The target is pyrimidine/purine nucleoside phosphorylase: MSQFENVTIIKKANVYYDGKVTSRSILFQDGSKKTLGILMPGQYDFGTDEKEIMEILDGELLVKLPGQEVWSEIKGGQSFEVPAKSRFQMDVKKISDYCCSYIQNS

The starting binder is a 125-residue nanobody: QVQLVESGGGVVQPGRSLRLSCAASGSNFRINEMGWYRQAPGKQRELVASIAHEFGITNYADSVKGRFTISRDNSKNTMYLQMNSLKPEDTAVYYCYAIVDVIDSSGRVDEYNYWGQGTQVTVSS

A model of the two together, with the target as the first chain:
């Protein structure tokens, strides 16, 4: 899906790590949230509250998911899930364009 | 309206620990960031620690790195500050804050900053 329709876009960008991670929040009519963002090359250790689906629209990175010892290669057009209340690591090789979906499950 | 209620302050000896809590309540809101500021007598309010909703990204003041840990339990809309190895210079009123998106009845979203009333932390022998 290459576009969102009938959404609210929060104008102020989210900016982290001196601009190496940036995003904007997208609010859907059903109350769900996604972020659209850019990851510059670098190594990151991230956490989750809700389950997340990370879609890599373009780029290249390695991901180490919770409970796994190995890194998986993710390229543009691929996605991965991260369990709620966990941590994952990324080694971003090329500027990566992402969509993060926040999935509400208790 | 979003309300923030702090707890966990007190008087402790140097080297001891305290855990602060901040519970957020209200309707039709989403937390973008929560954190702690502190204010000692005669000083300006300063950032201590923050945690963003996105990826749980944290920031810490240099003076507390390695000693304080911020965390969040989204299922309870509650944030915690674990304060280890407390020093007399950590004595201050600690204020919880939150940056929140509030959705009105028409579906419009506005960003608001909310503050707690503060909790006193005193580190002295």
């Amino acid at each position: 899906m290459s576009q969102f329709e009938n959404v609210t876009i929060i104008k102020k960008a989210n900016v982290y790590y001196d601009g190496k991670v940036t995003s904007r929040s997208i609010l859907f009519q059903d109350g769900s949230k996604k972020t659209l963002g850019i990851l510059m090359p670098g190594q990151y250790d991230f956490g989750t509250d809700e389950k997340e689906i990370m879609e890599i629209l373009d780029g290249e990175l390695l991901v180490k998911l919770p409970g796994q010892e190995v890194w998986s290669e993710i390229k543009g057009g691929q996605s991965f899930e991260v369990p709620a209340k966990s941590r994952f690591q990324m080694d971003v090789k090329k500027i990566s364009d992402y969509c993060c979906s926040y999935i509400q499950n208790s | 309206q979003v309300q923030l209620v702090e707890s966990g302050g007190g008087v402790v000896q140097p080297g001891r620990s305290l855990r602060l809590s901040c519970a957020a309540s209200g309707s039709n809101f989403r937390i973008n960031e929560m954190g702690w500021y502190r204010q000692a007598p005669g000083k300006q309010r300063e950032l201590v620690a923050s945690i963003a909703h996105e990826f749980g990204i944290t920031n810490y003041a240099d003076s507390v790195k390695g000693r304080f840990t911020i965390s969040r339990d989204n299922s309870k809309n509650t944030m915690y500050l674990q304060m280890n190895s407390l020093k007399p210079e950590d004595t201050a009123v600690y204020y919880c804050y939150a940056i929140v998106d509030v959705i009105d009845s028409s579906g419009r979203v506005d960003e608001y900053n909310y503050w707690g009333q503060g909790t006193q932390v005193t580190v002295s022998s």

The site lies mostly on the target's β-strands. It combines aromatic and nonpolar residues (Tyr16, Phe46, Met54, Phe88, Tyr98) with polar ones (Ser23, Lys33, Thr35), and extends to a patch around Ile10 and Leu27 and an acidic loop carrying Asp49 and Glu50. Of the nanobody's three binding loops, CDR2 makes most of the starting contacts, with help from CDR1, CDR3 and the framework. Residues are numbered sequentially along each chain, without an antibody numbering scheme.

All structures and binding outcomes here are computed predictions, not measurements. Each trial alters the best design so far, called the working design, and is judged against it.

Binder Ile57 rests against target Tyr16, Tyr17 and Phe46, binder Asp101 grazes target Ile10, and binder Val109 touches target Thr8, Ile10 and Leu27. How does p.Ile57Thr + p.Asp101Ala + p.Val109Ile look for binding?

Prediction: Poor; modelled binding deteriorates sharply, and the starting sequence remains the working design. The variant cannot be placed reliably on the target, so its contacts are unknown, and no single change can take the blame.

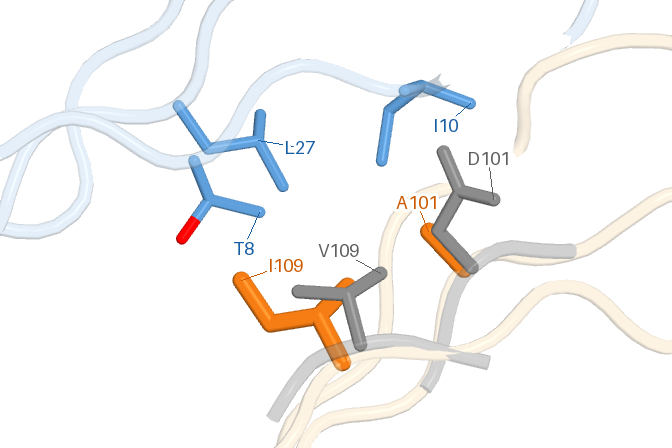
Changes p.Val109Ile + p.Asp101Ala are overlaid on the working design's pose, with old side chains gray, new ones orange, and target Thr8, Ile10 and Leu27 blue. Only one of the repeated predictions is pictured each time, with dashes for its possible hydrogen bonds; a bond that most other predictions lack is treated as absent in the text.

In CDR2, binder Phe55 nestles among target Phe46, Glu52, Met54, Phe88 and Tyr98, and its backbone hydrogen-bonds to that of target Gly47. Would dropping p.Phe55Ser from the panel mean missing a better binder?

Prediction: No, drop it; predicted binding declines steeply. No dependable pose emerges, but a small, polar serine would probably leave this largely hydrophobic pocket unfilled.

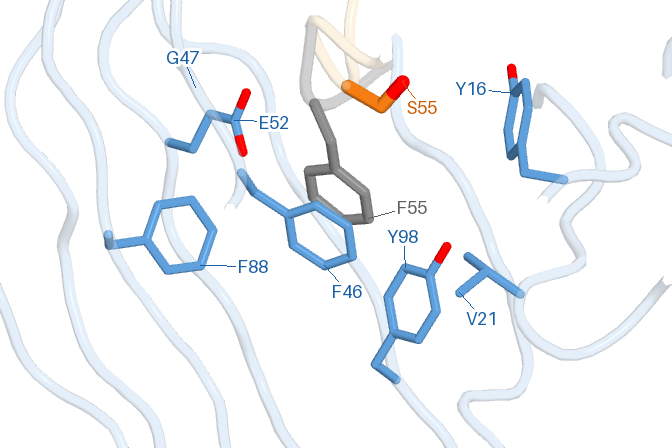
Change p.Phe55Ser is overlaid near target Phe46, Phe88 and Tyr98.

How does p.Phe55Gly, which removes the same binder ring from beside target Phe46 and Phe88, alter the interaction?

Prediction: The computed interaction is greatly diminished, with no trustworthy placement. Glycine can still make backbone hydrogen bonds, but it offers the pocket no side chain and may loosen the loop.

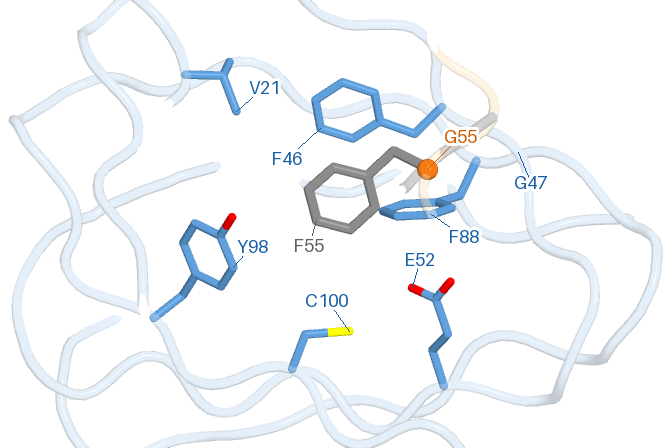
Change p.Phe55Gly is overlaid near target Phe46, Gly47 and Phe88.

Does p.Phe55Ile, which trades that pocket-filling ring for a branched hydrocarbon, raise, lower or preserve binding?

Prediction: It lowers expected binding by a wide margin and leaves the pose uncertain. Being hydrophobic is apparently not enough here; the reach and flat shape of phenylalanine probably matter too.

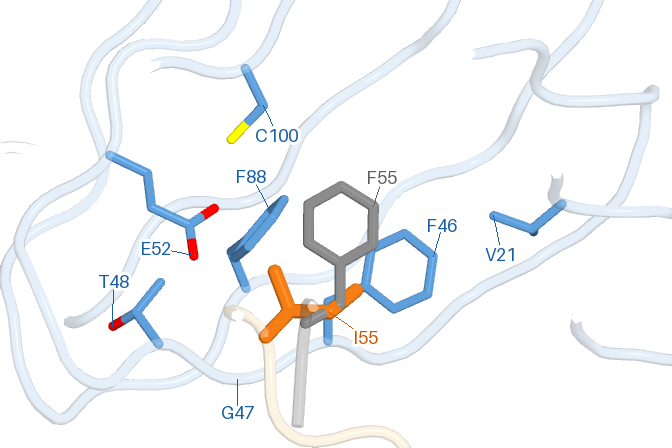
Change p.Phe55Ile is overlaid near target Val21, Phe46 and Phe88.

Binder Ala52, also in CDR2, sets its methyl group against target Tyr16. How does p.Ala52Thr look for binding?

Prediction: Poor; modelled binding is far weaker, and the complex has no reliable arrangement. Threonine's branched side chain may need more room than the target's ring allows.

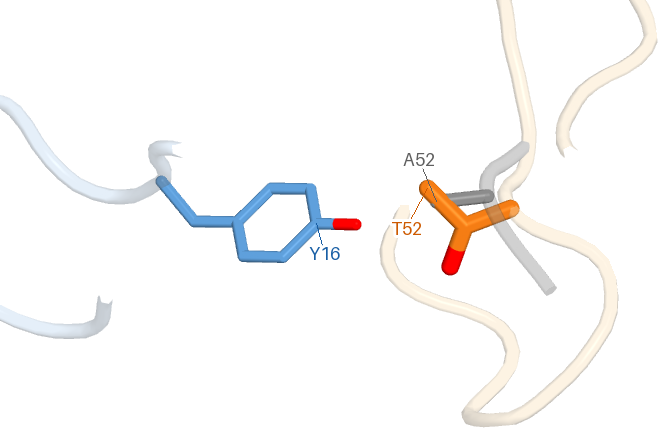
Change p.Ala52Thr is overlaid beside target Tyr16.

Binder Arg30 hydrogen-bonds to the backbone of target Gly31. Binder Glu54 touches target Tyr16 and Thr35 and hydrogen-bonds to Ser23, Thr35 and Tyr98, while binder Ile57 leans on target Tyr16, Tyr17 and Phe46. Would skipping p.Arg30His + p.Glu54Leu + p.Ile57Met mean missing a better binder?

Prediction: No; computed binding falls heavily, with no credible pose to inspect. Leucine cannot reproduce the glutamate's hydrogen bonds, which is a plausible cost, although this trial does not isolate it.

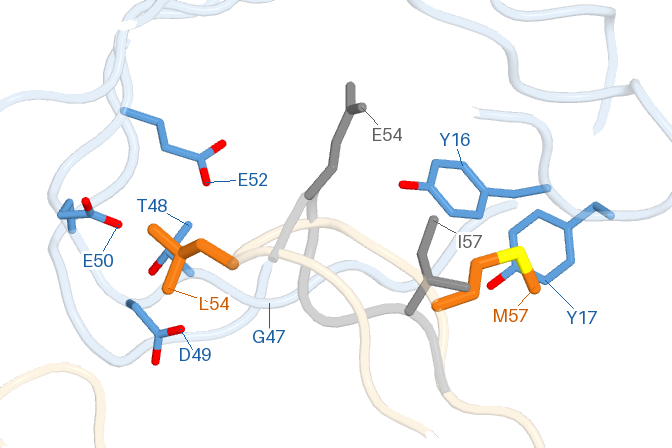
Changes p.Glu54Leu + p.Ile57Met are overlaid near target Tyr16, Tyr17 and Gly47.

Binder Gly107, in CDR3, makes no lasting contact with the target. How does p.Gly107Tyr alter the interaction?

Prediction: The modelled interaction is much diminished, and the binder's placement becomes doubtful. The contacts do not explain this result.

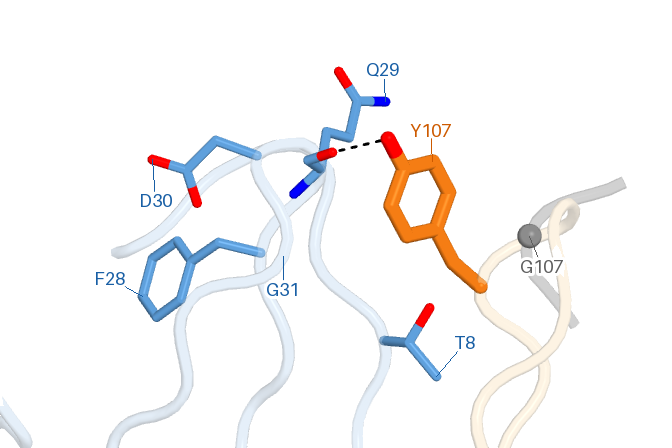
Change p.Gly107Tyr is shown with target Thr8, Phe28, Gln29 and Asp30.

Does p.Gly107Ser, a smaller substitution at the same noncontacting position, raise, lower or preserve binding?

Prediction: It lowers predicted binding severely, again without a settled pose. Since both small and large replacements fare badly, the loop may rely on a backbone shape that glycine adopts most easily.

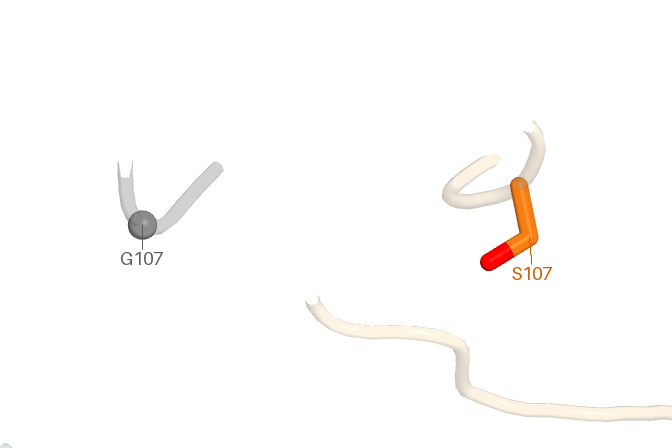
Change p.Gly107Ser is overlaid on the working design's pose, with no target residue near enough to draw.

Back in CDR2, binder Ile57 lies against the rings of target Tyr16, Tyr17 and Phe46. How does p.Ile57Pro look for binding?

Prediction: Poor; expected binding deteriorates badly, and no clear binding geometry results. Proline restricts the backbone and has less reach, so it could both distort the loop and give up packing.

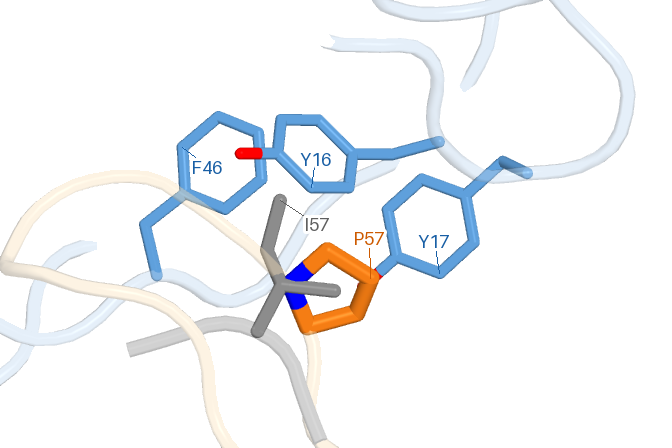
Change p.Ile57Pro is overlaid near target Tyr16, Tyr17 and Phe46.

The mostly nonpolar neighbors of binder Phe55 also include an acid, target Glu52. Would leaving out p.Phe55Lys mean missing a better binder?

Prediction: No, leave it out; computed binding is far worse and the pose unreliable. Any attraction to that glutamate probably fails to repay the cost of losing the ring and burying a charge.

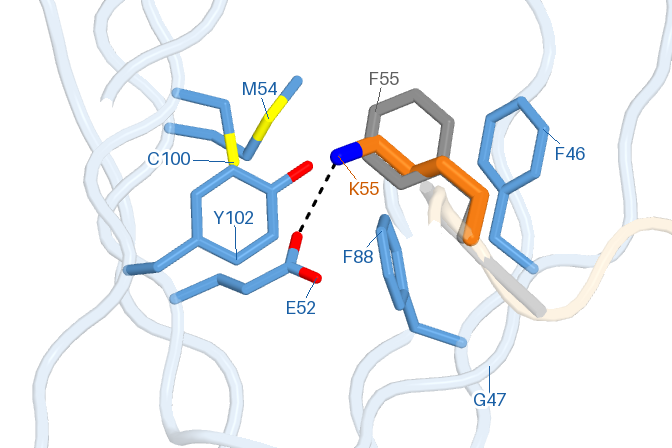
Change p.Phe55Lys is shown with target Phe46, Glu52, Met54 and Phe88.

How does p.Ala52Met, which lengthens the binder side chain touching target Tyr16, alter the interaction?

Prediction: The predicted interaction is strongly diminished, with no convincing placement. Flexible methionine and branched threonine both do badly, suggesting that space at this position is tight.

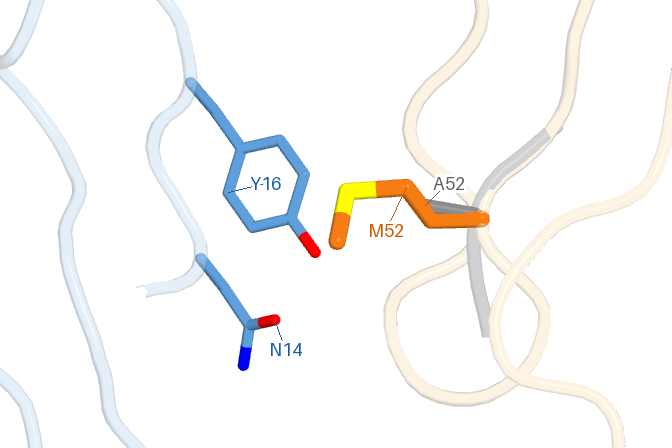
Change p.Ala52Met is overlaid near target Asn14 and Tyr16.

Does p.Ile57Trp, which puts a large aromatic where the binder's isoleucine meets target Tyr16, Tyr17 and Phe46, raise, lower or preserve binding?

Prediction: It lowers modelled binding drastically, and the new contacts cannot be trusted. Tryptophan may simply be too bulky; taken with proline, it suggests that this spot suits isoleucine's particular size and shape.

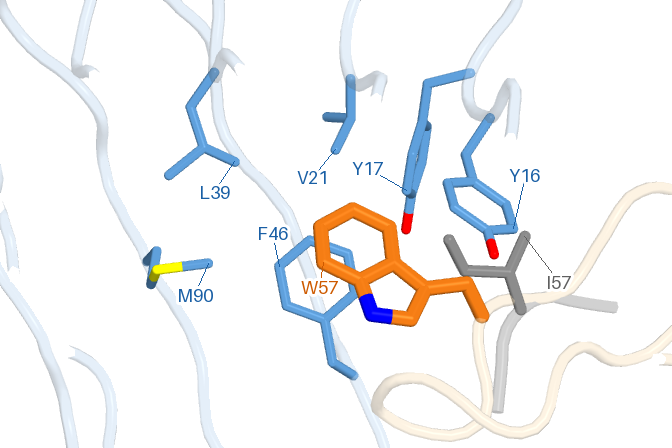
Change p.Ile57Trp is shown with target Tyr16, Tyr17 and Phe46.

Binder His53, in CDR2, hydrogen-bonds to target Lys33 and Glu50 and rests on target Tyr102. How does p.His53Phe look for binding?

Prediction: Poor; computed binding drops a long way, leaving the pose unresolved. Phenylalanine keeps a ring but lacks histidine's nitrogens, so the missing hydrogen bonds are a likely cause.

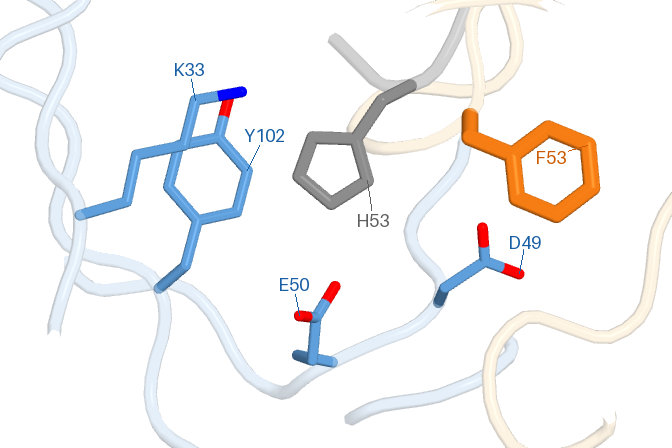
Change p.His53Phe is overlaid near target Lys33, Glu50 and Tyr102.

Binder His53 bonds with target Lys33 and Glu50, binder Ile57 meets the aromatic patch around target Tyr16, and binder Glu111 in CDR3 just brushes target Lys12. Would discarding p.His53Phe + p.Ile57Met + p.Glu111Asn mean missing a better binder?

Prediction: No; expected binding declines sharply, with no dependable structure for the complex. Because p.His53Phe was very damaging alone, this says little about its companions except that they do not rescue it.

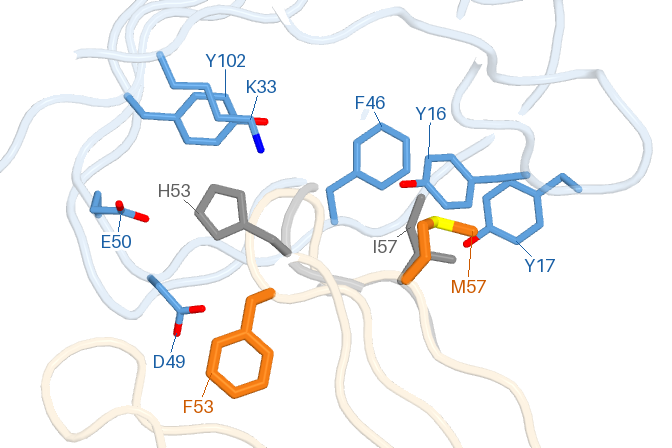
Changes p.Ile57Met + p.His53Phe are overlaid near target Tyr16, Lys33, Phe46 and Glu50.

Binder Gly56, in CDR2, makes only glancing contact with target Gly47. How does p.Gly56Leu alter the interaction?

Prediction: The modelled interaction is enhanced, and the change joins the working design. Binder Leu56 lies against target Gly47 and Thr48, while binder Phe55 loses its contact with target Glu52. The leucine probably helps by covering target surface that glycine could not reach.

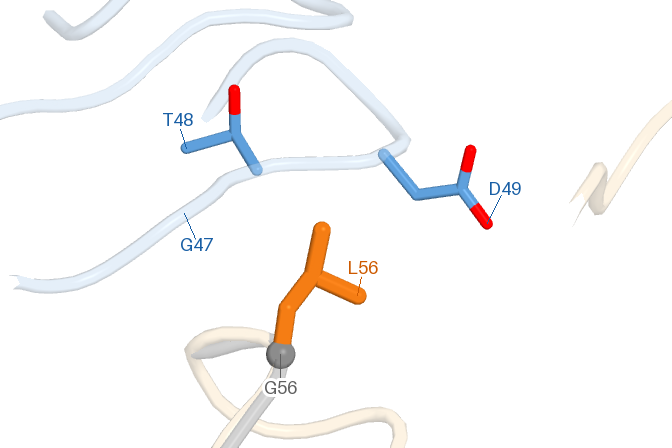
Change p.Gly56Leu is shown with target Gly47, Thr48 and Asp49.

In this working design, binder Arg30 in CDR1 touches target Lys33 as well as hydrogen-bonding to the backbone of target Gly31. Does p.Arg30Leu raise, lower or preserve binding?

Prediction: It raises predicted binding and is carried forward. Binder Leu30 trades those contacts for one with target Leu27. The benefit may come from pairing nonpolar side chains and from removing a positive charge next to the target's lysine.

Contacts also shift along the acidic loop. Binder Leu56 now reaches target Asp49, and binder Asn74 meets target Glu50. Less favorably, target Asp49 loses a salt bridge to binder Arg72 and gains a like-charged neighbor in binder Asp73.

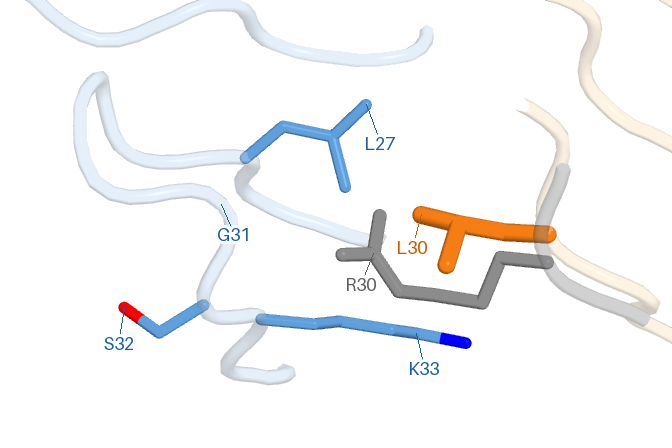
Change p.Arg30Leu is shown with target Leu27, Gly31 and Lys33.

Binder Glu54 sits against target Tyr16 and Thr35 and hydrogen-bonds to target Ser23, Thr35 and Tyr98. How does p.Glu54Phe look for binding?

Prediction: Poor; computed binding deteriorates, so the glutamate stays. The new ring touches target Tyr16, Val21, Ser23 and Tyr98 but makes none of the hydrogen bonds. Binder Phe55 regains target Glu52 and loses Tyr98, and binder His53 stops packing against target Lys33. This hydroxyl-rich spot seems to prefer a hydrogen-bond acceptor to extra nonpolar bulk.

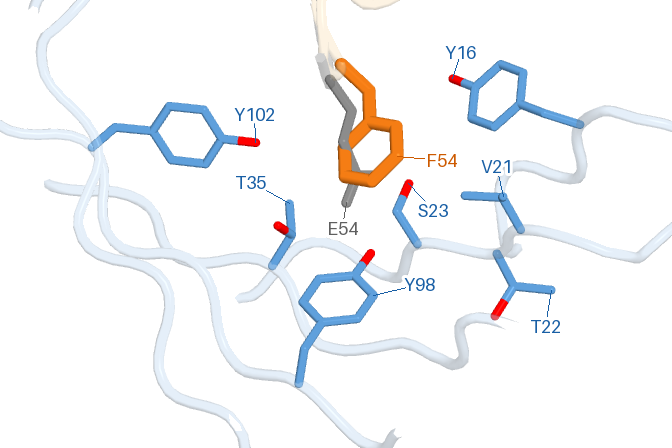
Change p.Glu54Phe is shown with target Tyr16, Ser23, Thr35 and Tyr98.

In CDR3, binder Asp101 only skims target Ile10, and binder Ser105 and Asn113 have no consistent target contact. Would dropping p.Asp101Tyr + p.Ser105Asp + p.Asn113Asp mean missing a better binder?

Prediction: Yes, keep it; it is expected to bind better, and all three changes enter the working design. Binder Tyr101 spreads over target Ile10, Ser25 and Leu27 and hydrogen-bonds to Ser25, while binder Asn32 gains a hydrogen bond to target Asn14. Neither new aspartate steadily touches the target. Tyrosine's ring and hydroxyl plausibly suit this mixed patch, but the changes came together, so the credit belongs to the set.

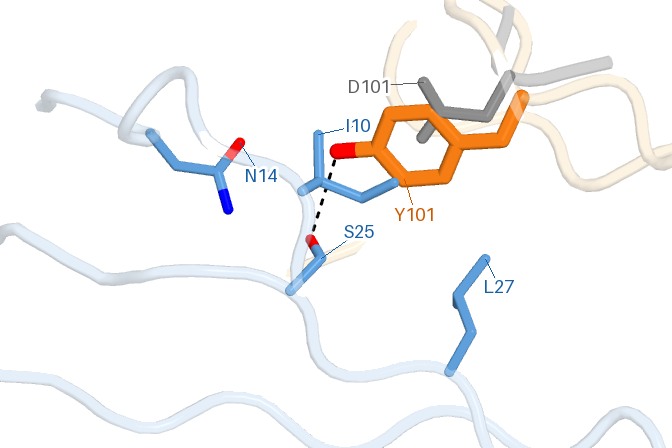
Change p.Asp101Tyr is shown with target Ile10, Asn14, Ser25 and Leu27.

Binder Phe55 now sits among target Phe46, Met54, Phe88 and Tyr98, still bonded backbone to backbone with target Gly47. How does p.Phe55Tyr alter the interaction?

Prediction: The modelled interaction is diminished, and phenylalanine stays. Tyrosine keeps the same partners and the backbone bond, so the contacts do not explain the loss. Its hydroxyl may be costly to bury in this pocket.

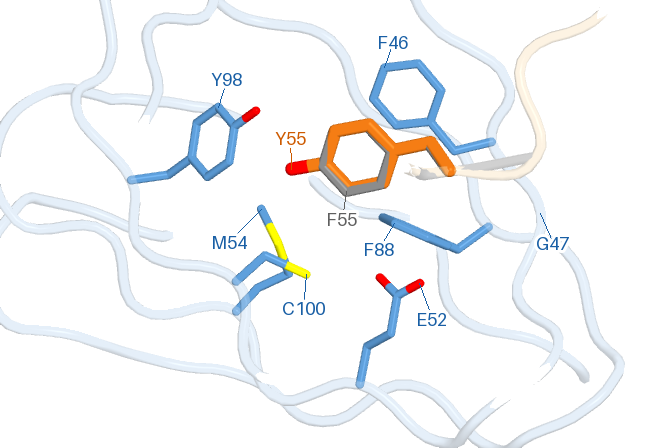
Change p.Phe55Tyr is shown with target Phe46, Met54, Phe88 and Tyr98.

The best design overall carries p.Arg30Leu + p.Gly56Leu + p.Asp101Tyr + p.Ser105Asp + p.Asn113Asp. It is predicted to bind far better than the starting nanobody, with a confidently modelled interface.

Its sequence is: QVQLVESGGGVVQPGRSLRLSCAASGSNFLINEMGWYRQAPGKQRELVASIAHEFLITNYADSVKGRFTISRDNSKNTMYLQMNSLKPEDTAVYYCYAIVYVIDDSGRVDEYDYWGQGTQVTVSS

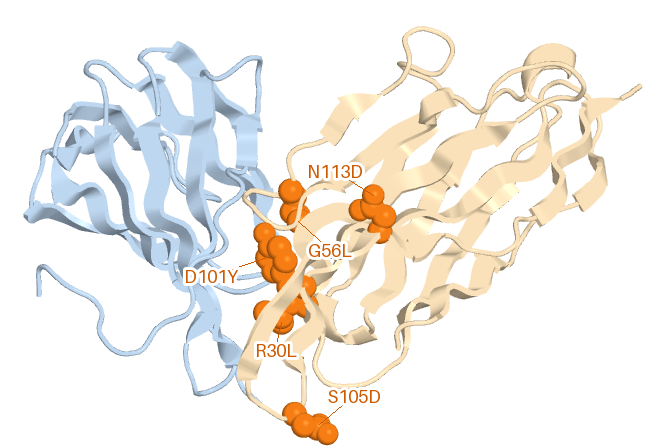
The whole final complex shows the target in pale blue and the binder in pale orange, with side chains that differ from the start as orange spheres.

What the predictions favor, above all, is a closely fitted CDR2. Binder position 55 wants phenylalanine in the pocket formed by target Phe46, Met54, Phe88 and Tyr98. Around it, the binder does best with a small alanine at 52, hydrogen-bonding histidine and glutamate at 53 and 54, leucine at 56 along target Gly47 to Asp49, and isoleucine at 57 against the target's aromatic rings.

They also favor nonpolar cover for the patch around target Leu27, supplied by binder Leu30, Tyr101 and Val109, though only Leu30 was tested alone. Salt bridges from binder Asp73 to target Lys85 and from binder Glu111 to target Lys12 appear in the final model, but their individual value is unknown.

The changes to avoid, on these predictions, are swapping out binder Phe55, even for tyrosine, enlarging position 52, stripping the polar groups from 53 or 54, and putting proline or tryptophan at 57. Binder Gly107 is also best left alone, although it has no regular partner on the target.